Reading a minibinder against an SRPBCC family protein, one edit at a time

The target is an SRPBCC family protein from Haloarculaceae, and the chain shown may be one domain of it. Proteins of this family typically fold around a deep cavity that can hold greasy ligands.

Target sequence: MGRSITGGSSVRHIDSRPLLEDPIVIVLDDSIAIDATPADIAAFVANLDANYTLLSDDHIHFASLTGDPTTEGATFCQFEYFRERIVGGRYLVESVDPERRYVFAVTGPRSLLGGRLEFSIEPTADGVVLTERLELGYSVPLVSAVVDRLVGIAFADTIDALRAHQREGLENFRTAIETGTATLDP

The site lies mostly on neighbouring strands. Its nonpolar part includes I60, L65, C77, F79, Y81 and I86. Polar H61, T66 and T75 sit among these, and R90 adds a positive charge. Loops at the edge contribute D57, D58, G89, T107, G108, P109 and R110.

The binder is a minibinder of 64 residues, and it is the current lead when the rounds begin.

Starting binder sequence: MFAGANLFAQGDDEQILVDVLSDIAEAKYKGASREAVLKMMEEEKAQLPPELQEKAEELMKTFL

Folding the sequences together gives this model.
């Protein structure tokens, strides 16, 4: 584990401290209880082509590129409005443990720049707890005071927006299932 | 829900297709008419390498 060796002015160009040895992964983790079965959650994911736009008014479109979202190795894309921009993403279905865990990874750039989205399903006496874990798999190296300060400021606002977006998505996920609006075809 | 994870996308053949679909999604979100969207689809498809045009058409149809 890299120790924090930064001080108030540690990012100045004369700083001889090494950059972080491991990338910093930002993790956003939130959970919601849903009156549903693990199979219902799995069916929601299998039908993302119909269900994606239920998760936010800002979700625009979902398309499978190869395979489907419950098949390991498949790819899909999605488009949504976020922070005043249309954003589109391509995802690999990295791991599937049916009715328990789904991992989608941003496909594309060098190994250090991908993000990862994990859904975990825990059965309970009254339904399930759905956990969404968003991992931002890029590093934030400390190279100068100016760069570090600018990244920190812009990053904080984006993190707050992502947390709110994550919570909204979980609440809409629950609403879509509990009201019978979601497509849950086998 | 997926927004943060796609900040670092790069170009390759599949990403070129995703970028084209992004243009179409933006137009629909902003209320472009069906005629304008269809015209955009044809123009974007025609600019793609020939080997990508069939897949692009398939993916564009998911908007219709």
């Amino acid at each position: 584990m890299g120790r924090s060796i930064t001080g108030g002015s540690s990012v100045r160009h004369i700083d001889s401290r090494p950059l972080l040895e491991d990338p910093i992964v930002i993790v956003l983790d939130d959970s919601i209880a849903i009156d549903a079965t693990p199979a219902d959650i799995a069916a929601f994911v299998a039908n993302l082509d119909a269900n994606y736009t239920l998760l936010s008014d800002d979700h625009i479109h979902f398309a499978s590129l190869t395979g489907d979202p419950t098949t390991e190795g498949a790819t899909f894309c999605q488009f949504e409005y976020f922070r005043e921009r249309i954003v589109g993403g391509r995802y690999l279905v990295e791991s599937v443990d049916p009715e328990r865990r789904y991992v989608f990874a941003v496909t594309g750039p060098r190994s250090l720049l991908g993000g990862r989205l994990e859904f975990s399903i825990e059965p309970t006496a009254d339904g399930v707890v759905l956990t969404e874990r968003l991992e931002l798999g890029y590093s934030v190296p400390l190279v100068s005071a100016v760069v570090d300060r600018l990244v920190g400021i812009a990053f904080a606002d984006t993190i707050d927006a992502l947390r709110a977006h994550q919570r909204e998505g979980l609440e809409n996920f629950r609403t879509a299932i509990e009201t019978g609006t979601a497509t849950l075809d086998p | 829900m997926f927004a943060g994870a796609n900040l670092f996308a790069q170009g390759d053949d599949e990403q070129i297709l995703v970028d084209v679909l992004s243009d179409i999604a933006e137009a629909k979100y902003k209320g472009a008419s069906r005629e304008a969207v269809l015209k955009m689809m044809e123009e974007e498809k025609a600019q793609l390498p020939p080997e990508l045009q069939e897949k692009a058409e398939e993916l564009m149809k998911t908007f219709l």

In its modelled complex, helix 1 does most of the work. The binder's E14 forms a salt bridge with the target's R90 and a hydrogen bond to T75, while V18, L21, S22 and A25 pack against F79. Y29 packs on I60, Y81 and I86. From helix 3, L59 meets L65, and T62 and F63 meet H61. The N-terminal loop adds F2, which sits among several aromatic target residues, and N6, beside G88 and G89. Everything here about structure or binding is computed, not measured.

Is the F63→L variant worse at binding the target than the current lead?
Prediction: No, it is about equivalent, and the lead stays as it was. Binder residue 63, near the end of helix 3, rests on the target's H61 both before and after the edit. The modelled pose shifts, and M1 in the binder's loop loses its contacts with H59, E132 and G169, while V18 gains G89. Leucine is nonpolar like phenylalanine, which may be why it serves equally well here.

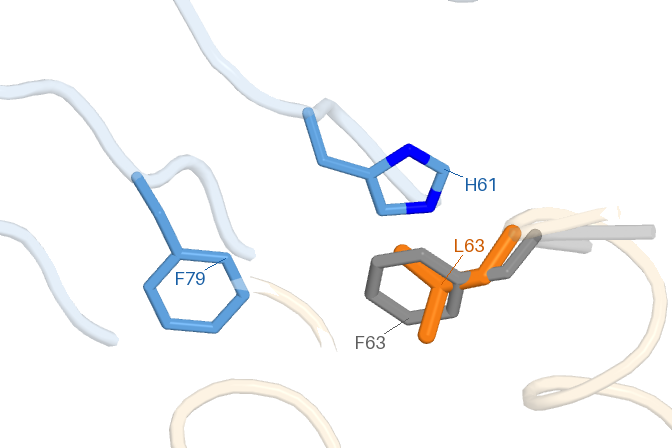
Close-up of F63→L, with the old side chain gray, the new one orange and the target's H61 and F79 blue. Here and below, any dashes link polar atoms that lie close in one sampled model; only those that persist from model to model count as bonds in the text.

Would E14→S leave the binder binding the target any differently from the current lead?
Prediction: Yes, more weakly, so the edit is dropped. On helix 1, E14 packs on L65 and R90, hydrogen-bonds to T75 and pairs its negative charge with R90. Serine is short and uncharged, so it cannot make that salt bridge, a likely reason for the loss. The variant's own pose is too uncertain to read new contacts from.

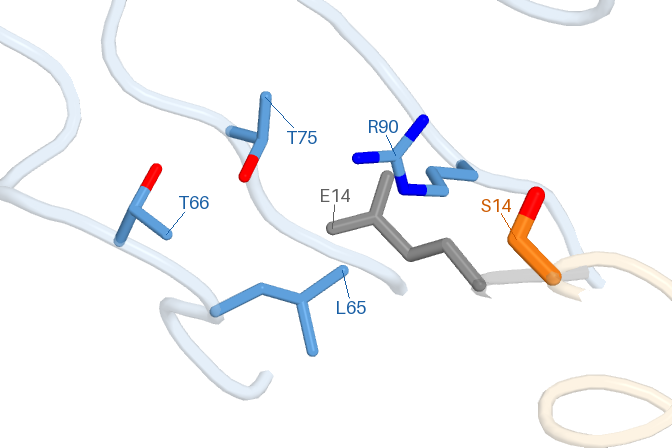
Close-up of E14→S with the target's L65, T66, T75 and R90.

Is N6→V deleterious to binding of the target?
Prediction: No, it is roughly neutral, and the lead is unchanged. In the loop before helix 1, N6 uses its side chain to hydrogen-bond to the backbone of the target's G88, and it also packs on G88 and G89. Valine cannot make that hydrogen bond and keeps no lasting contact. F2, A3 and Q10 each lose a contact as well. That so much can go at no predicted cost suggests these contacts add little, though the model does not say why.

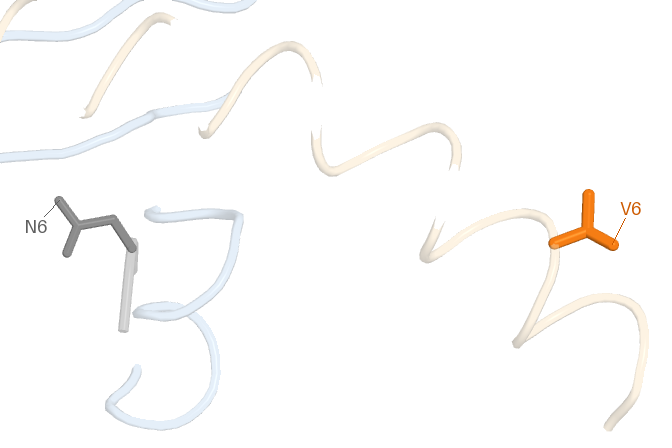
Close-up of N6→V, with the old binder laid onto the new pose; no target residue is close enough to be drawn.

Is the L21→N variant worse at binding the target than the current lead?
Prediction: Yes, it is worse, and the lead stands. L21 lies on the face of helix 1 that packs against the target's F79. Asparagine puts a polar amide where a greasy side chain met an aromatic ring, which probably costs favourable packing. The model gives no dependable position for the new residue.

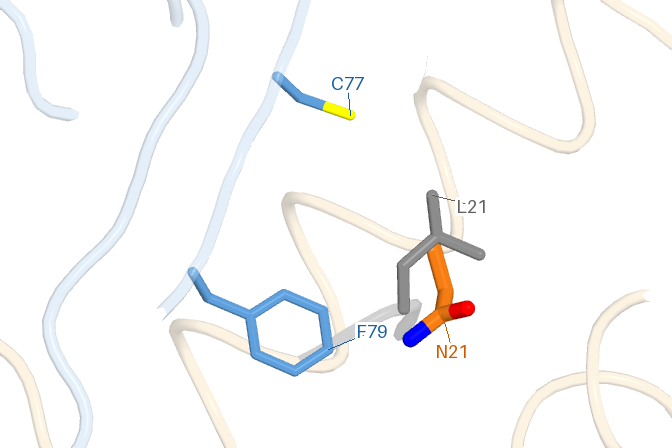
Close-up of L21→N with the target's C77 and F79.

Would Q10→K/E14→H/Q15→K/A25→G leave the binder binding the target any differently from the current lead?
Prediction: Yes, much more weakly, and none of the four edits is kept. All are on helix 1. Q10 packs on the target's P109, E14 holds R90 and T75, Q15 only grazes R90, and A25 packs on F79. The set removes a negative charge near R90 and adds a positive one at 15, so repulsion is a plausible contributor. The edits came together, however, and the variant has no reliable pose, so the blame cannot be divided.

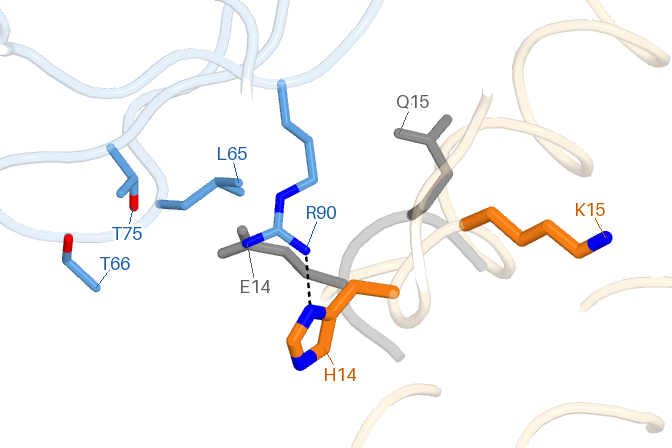
Close-up of E14→H and Q15→K with the target's L65, T66, T75 and R90.

Is L59→K deleterious to binding of the target?
Prediction: Yes, strongly so, and the lead is retained. L59, on helix 3, packs on the target's L65, one nonpolar side chain against another. Lysine brings a positive charge to that greasy contact, and the cost of burying it may explain the large drop. The variant's pose is not trustworthy enough to show where the lysine goes.

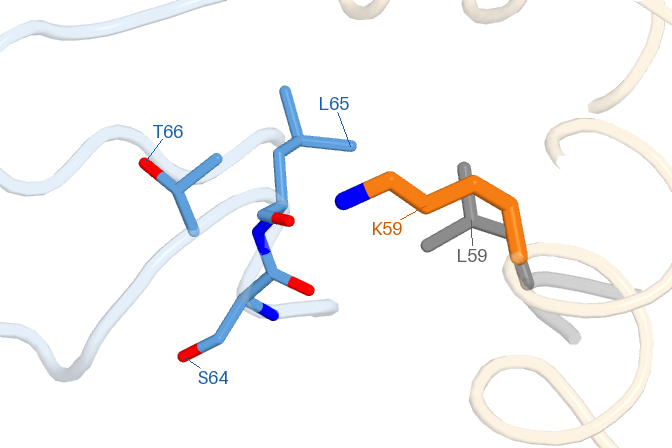
Close-up of L59→K, with the variant laid onto the earlier design's pose and the target's S64, L65 and T66.

Is the E14→Q variant worse at binding the target than the current lead?
Prediction: Yes, it is worse, so glutamate stays. Glutamine is nearly the same size as glutamate and can still hydrogen-bond, but it has no charge to offer the target's R90. Since serine at 14 is also predicted to be worse, the negative charge itself looks valuable. Again, the new contacts cannot be read with confidence.

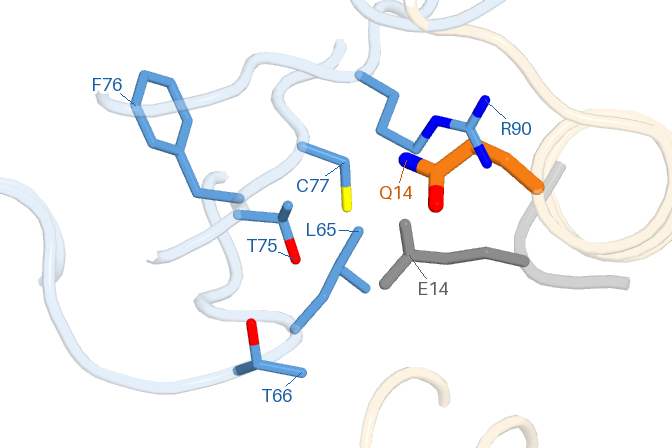
Close-up of E14→Q, with the variant laid onto the earlier design's pose and the target's L65, T66, T75, F76, C77 and R90.

Would F2→L/Q10→M/E14→Q/L59→N leave the binder binding the target any differently from the current lead?
Prediction: Yes, much more weakly, and the lead does not change. In the lead, F2 packs on Y52, F76, Q78, Y91, F104 and L117, and its backbone hydrogen-bonds to E80 and Y91. Q10 touches P109, E14 pairs with R90, and L59 packs on L65. E14→Q is already predicted to be harmful alone, so it probably contributes. The shares of the other three remain unknown, as does the variant's true pose.

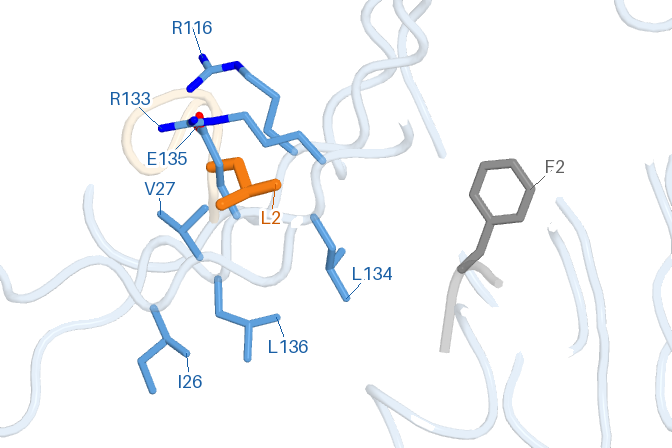
Close-up of F2→L, with the variant laid onto the earlier design's pose and the target's I26, V27, R116, R133, L134, E135 and L136.

Is Q15→M deleterious to binding of the target?
Prediction: Yes, it is, and Q15 remains. Glutamine at 15, on helix 1, makes only slight contact with the target's R90. Methionine is nonpolar, and it may be a poorer neighbour for a charged arginine than a polar side chain is. No firm pose is available to test that reading.

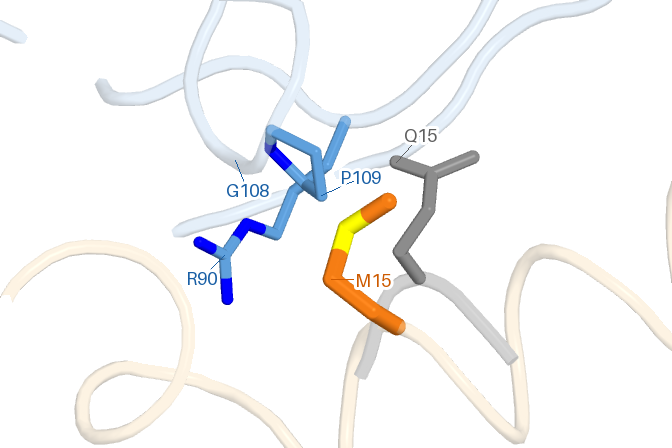
Close-up of Q15→M with the target's R90, G108 and P109.

Is the Q15→E variant worse at binding the target than the current lead?
Prediction: No, it is better, and it becomes the current lead. E15 now packs on the target's R90 and forms a salt bridge with it, where Q15 hardly reached it. Opposite charges attract, which likely accounts for the gain. E14 also picks up a hydrogen bond to T66 and V18 a contact with G89, while M1, F2 and Q10 each lose one contact.

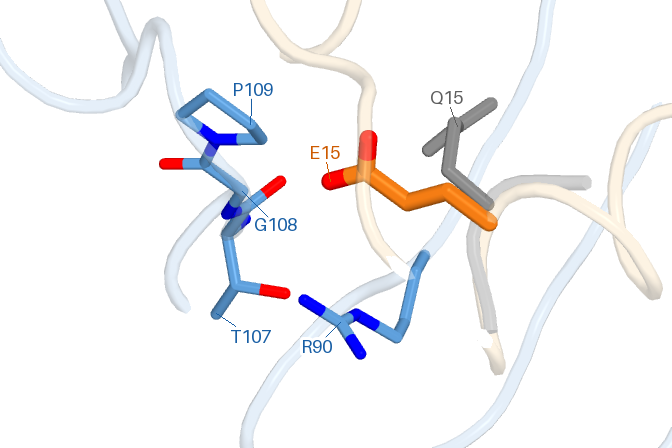
Close-up of Q15→E with the target's R90, T107, G108 and P109.

Would E15→T leave the binder binding the target any differently from the current lead?
Prediction: Yes, much more weakly, so E15 stays. Threonine is shorter and uncharged. It makes only marginal contact with the target's R90, and the salt bridge is gone. E14 loses its hydrogen bond to T66 too. Loss of the negative charge is the simplest explanation.

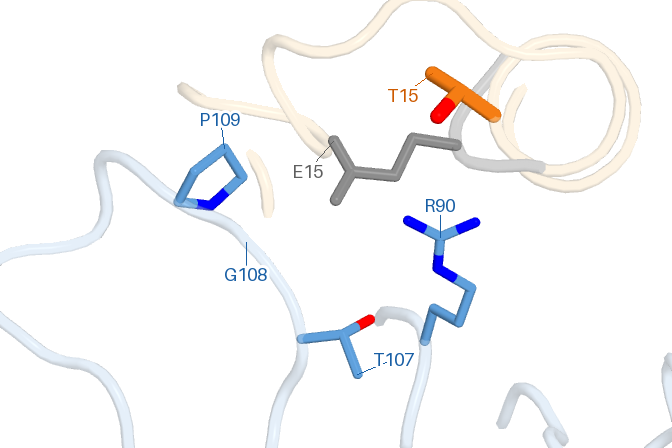
Close-up of E15→T with the target's R90, T107, G108 and P109.

Is L7→Y deleterious to binding of the target?
Prediction: No; it is advantageous, and Y7 is carried forward. The contacts do not explain this. Residue 7, at the start of helix 1, has no lasting contact with the target before or after. The pose shifts, and E15's salt bridge with R90 is even missing from the new model.

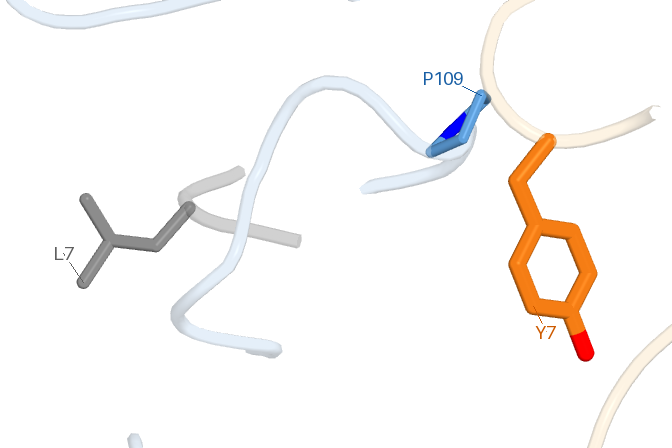
Close-up of L7→Y, with the old binder laid onto the new pose and the target's P109.

Is the F63→M variant worse at binding the target than the current lead?
Prediction: No, it is about equivalent, and F63 is kept for now. Methionine, like phenylalanine, packs on the target's H61. As with leucine earlier, one nonpolar side chain appears to replace another without penalty.

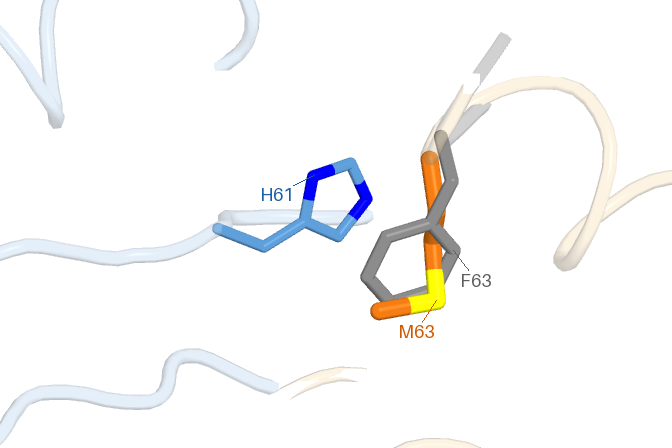
Close-up of F63→M with the target's H61.

Would F2→V/Y7→F/E14→S/E26→V leave the binder binding the target any differently from the current lead?
Prediction: Yes, much more weakly, and all four edits are discarded. In this lead, F2 and Y7 have no steady contact with the target. E14 still binds R90, T66 and T75, and E26 packs on I86. E14→S was predicted to be harmful alone in the starting design, so losing that charge probably matters here. The other edits cannot be judged separately, and the pose is unreliable.

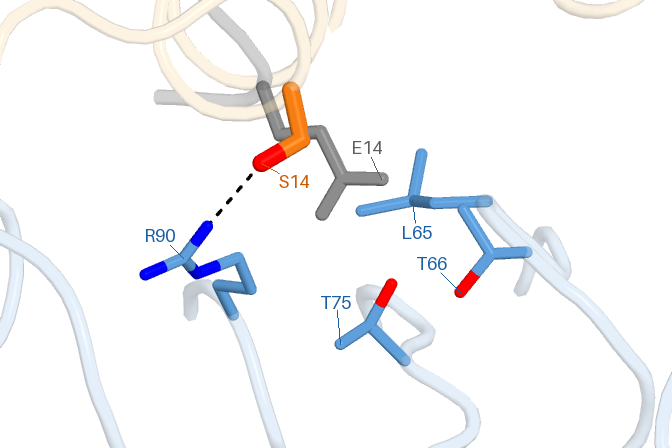
Close-up of E14→S with the target's L65, T66, T75 and R90.

Is Y7→P/V37→I/K55→R/F63→M deleterious to binding of the target?
Prediction: No; it is advantageous, and all four edits join the current lead. Residues 7 and 37 touch nothing steadily on the target before or after, and M63 keeps the packing on H61. The visible change is on helix 3. K55's side chain hydrogen-bonds to the backbone of L65, while R55 reaches the backbone of both S64 and L65. Arginine can form more hydrogen bonds than lysine, so it may help, but the edits came together and none can take the credit. V18 also gains a contact with C77.

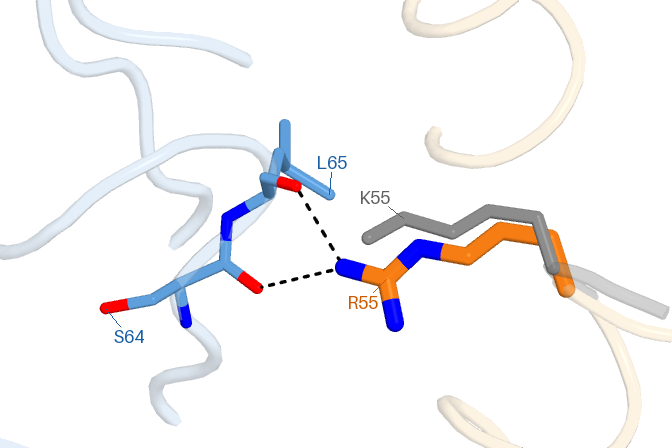
Close-up of K55→R with the target's S64 and L65.

Is the E44→K variant worse at binding the target than the current lead?
Prediction: No, it is about equivalent, and E44 stays. This helix 2 residue has no steady contact with the target in either form, so even a reversal of charge has little to act on. V18's contact with C77 disappears, without a noticeable predicted cost.

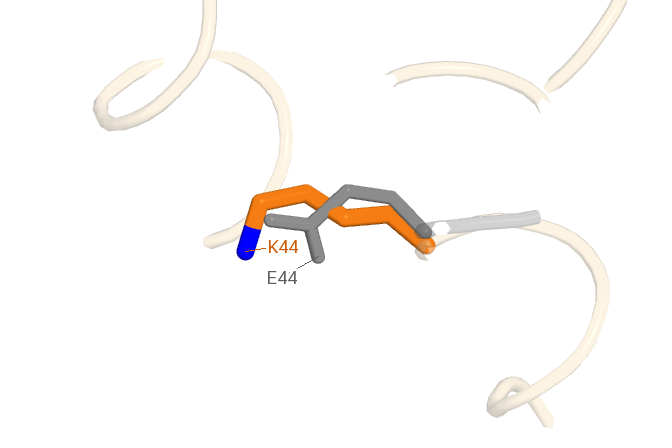
Close-up of E44→K; no target residue is close enough to be drawn.

Would Y29→A leave the binder binding the target any differently from the current lead?
Prediction: Yes, more weakly, so the tyrosine remains. Y29, towards the end of helix 1, hydrogen-bonds to the target's D58 and packs on I60 and Y81. Alanine still touches I60 and Y81, but it has no hydroxyl or ring, so the hydrogen bond goes and the packing surface shrinks. E15 loses its hydrogen bond to T107 as well.

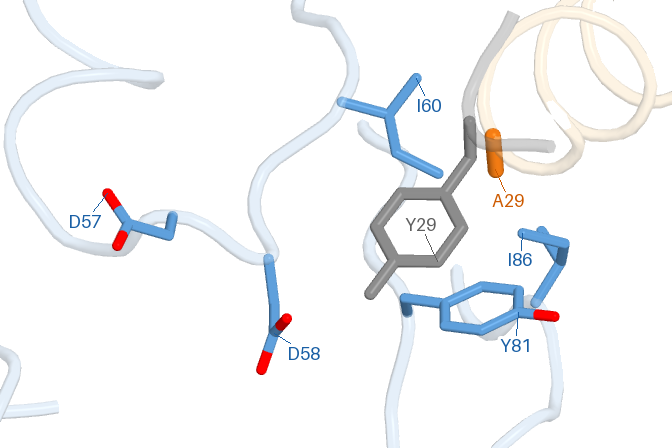
Close-up of Y29→A with the target's D57, D58, I60, Y81 and I86.

That was the last round. The overall best is the lead that carries Q15→E, then P7, I37, R55 and M63, and it is predicted to bind far better than the starting design.

Final binder sequence: MFAGANPFAQGDDEEILVDVLSDIAEAKYKGASREAILKMMEEEKAQLPPELQERAEELMKTML

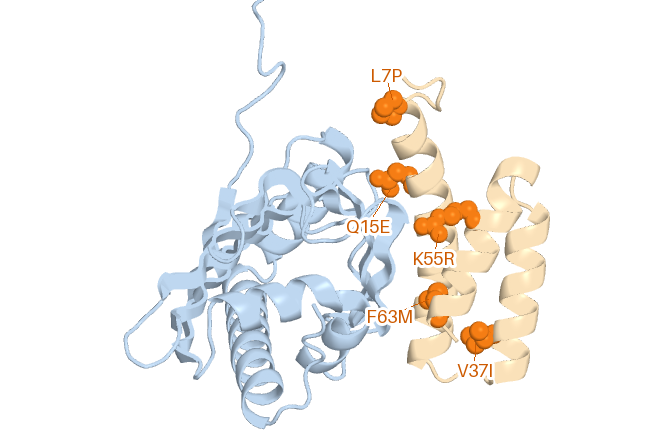
The whole final complex, with the target pale blue, the binder pale orange and the side chains that differ from the start shown as orange spheres.

What does this target want from a binder? The predictions favor negative charge facing R90. Glutamate at 14 outdoes serine and glutamine, and glutamate at 15 outdoes glutamine and threonine. Methionine at 15 falls below even glutamine. In the final model both glutamates pair with R90, E14 also hydrogen-bonds to T66 and T75, and E15 to T107 and the backbone of G108. Positive charge near R90 is best avoided on general grounds, although lysine at 15 was tried only among other edits.

Further along helix 1, the predictions favor a nonpolar side chain at 21, against F79, and a tyrosine at 29, which can both pack and hydrogen-bond. V18 and A25 add to the same nonpolar surface, but neither was tested alone. On helix 3, position 59 wants a nonpolar residue against L65 and should not be lysine. Position 63 accepts phenylalanine, leucine or methionine over H61. Arginine at 55 is promising but unproven by itself.

Positions 6 and 44 tolerated the single edits tried. Position 7 is a caution: its edits coincide with predicted gains that no direct contact explains, and proline there was tried only in company. A sound plan is to keep the charges facing R90 and the nonpolar contacts with F79 and L65, and to explore elsewhere.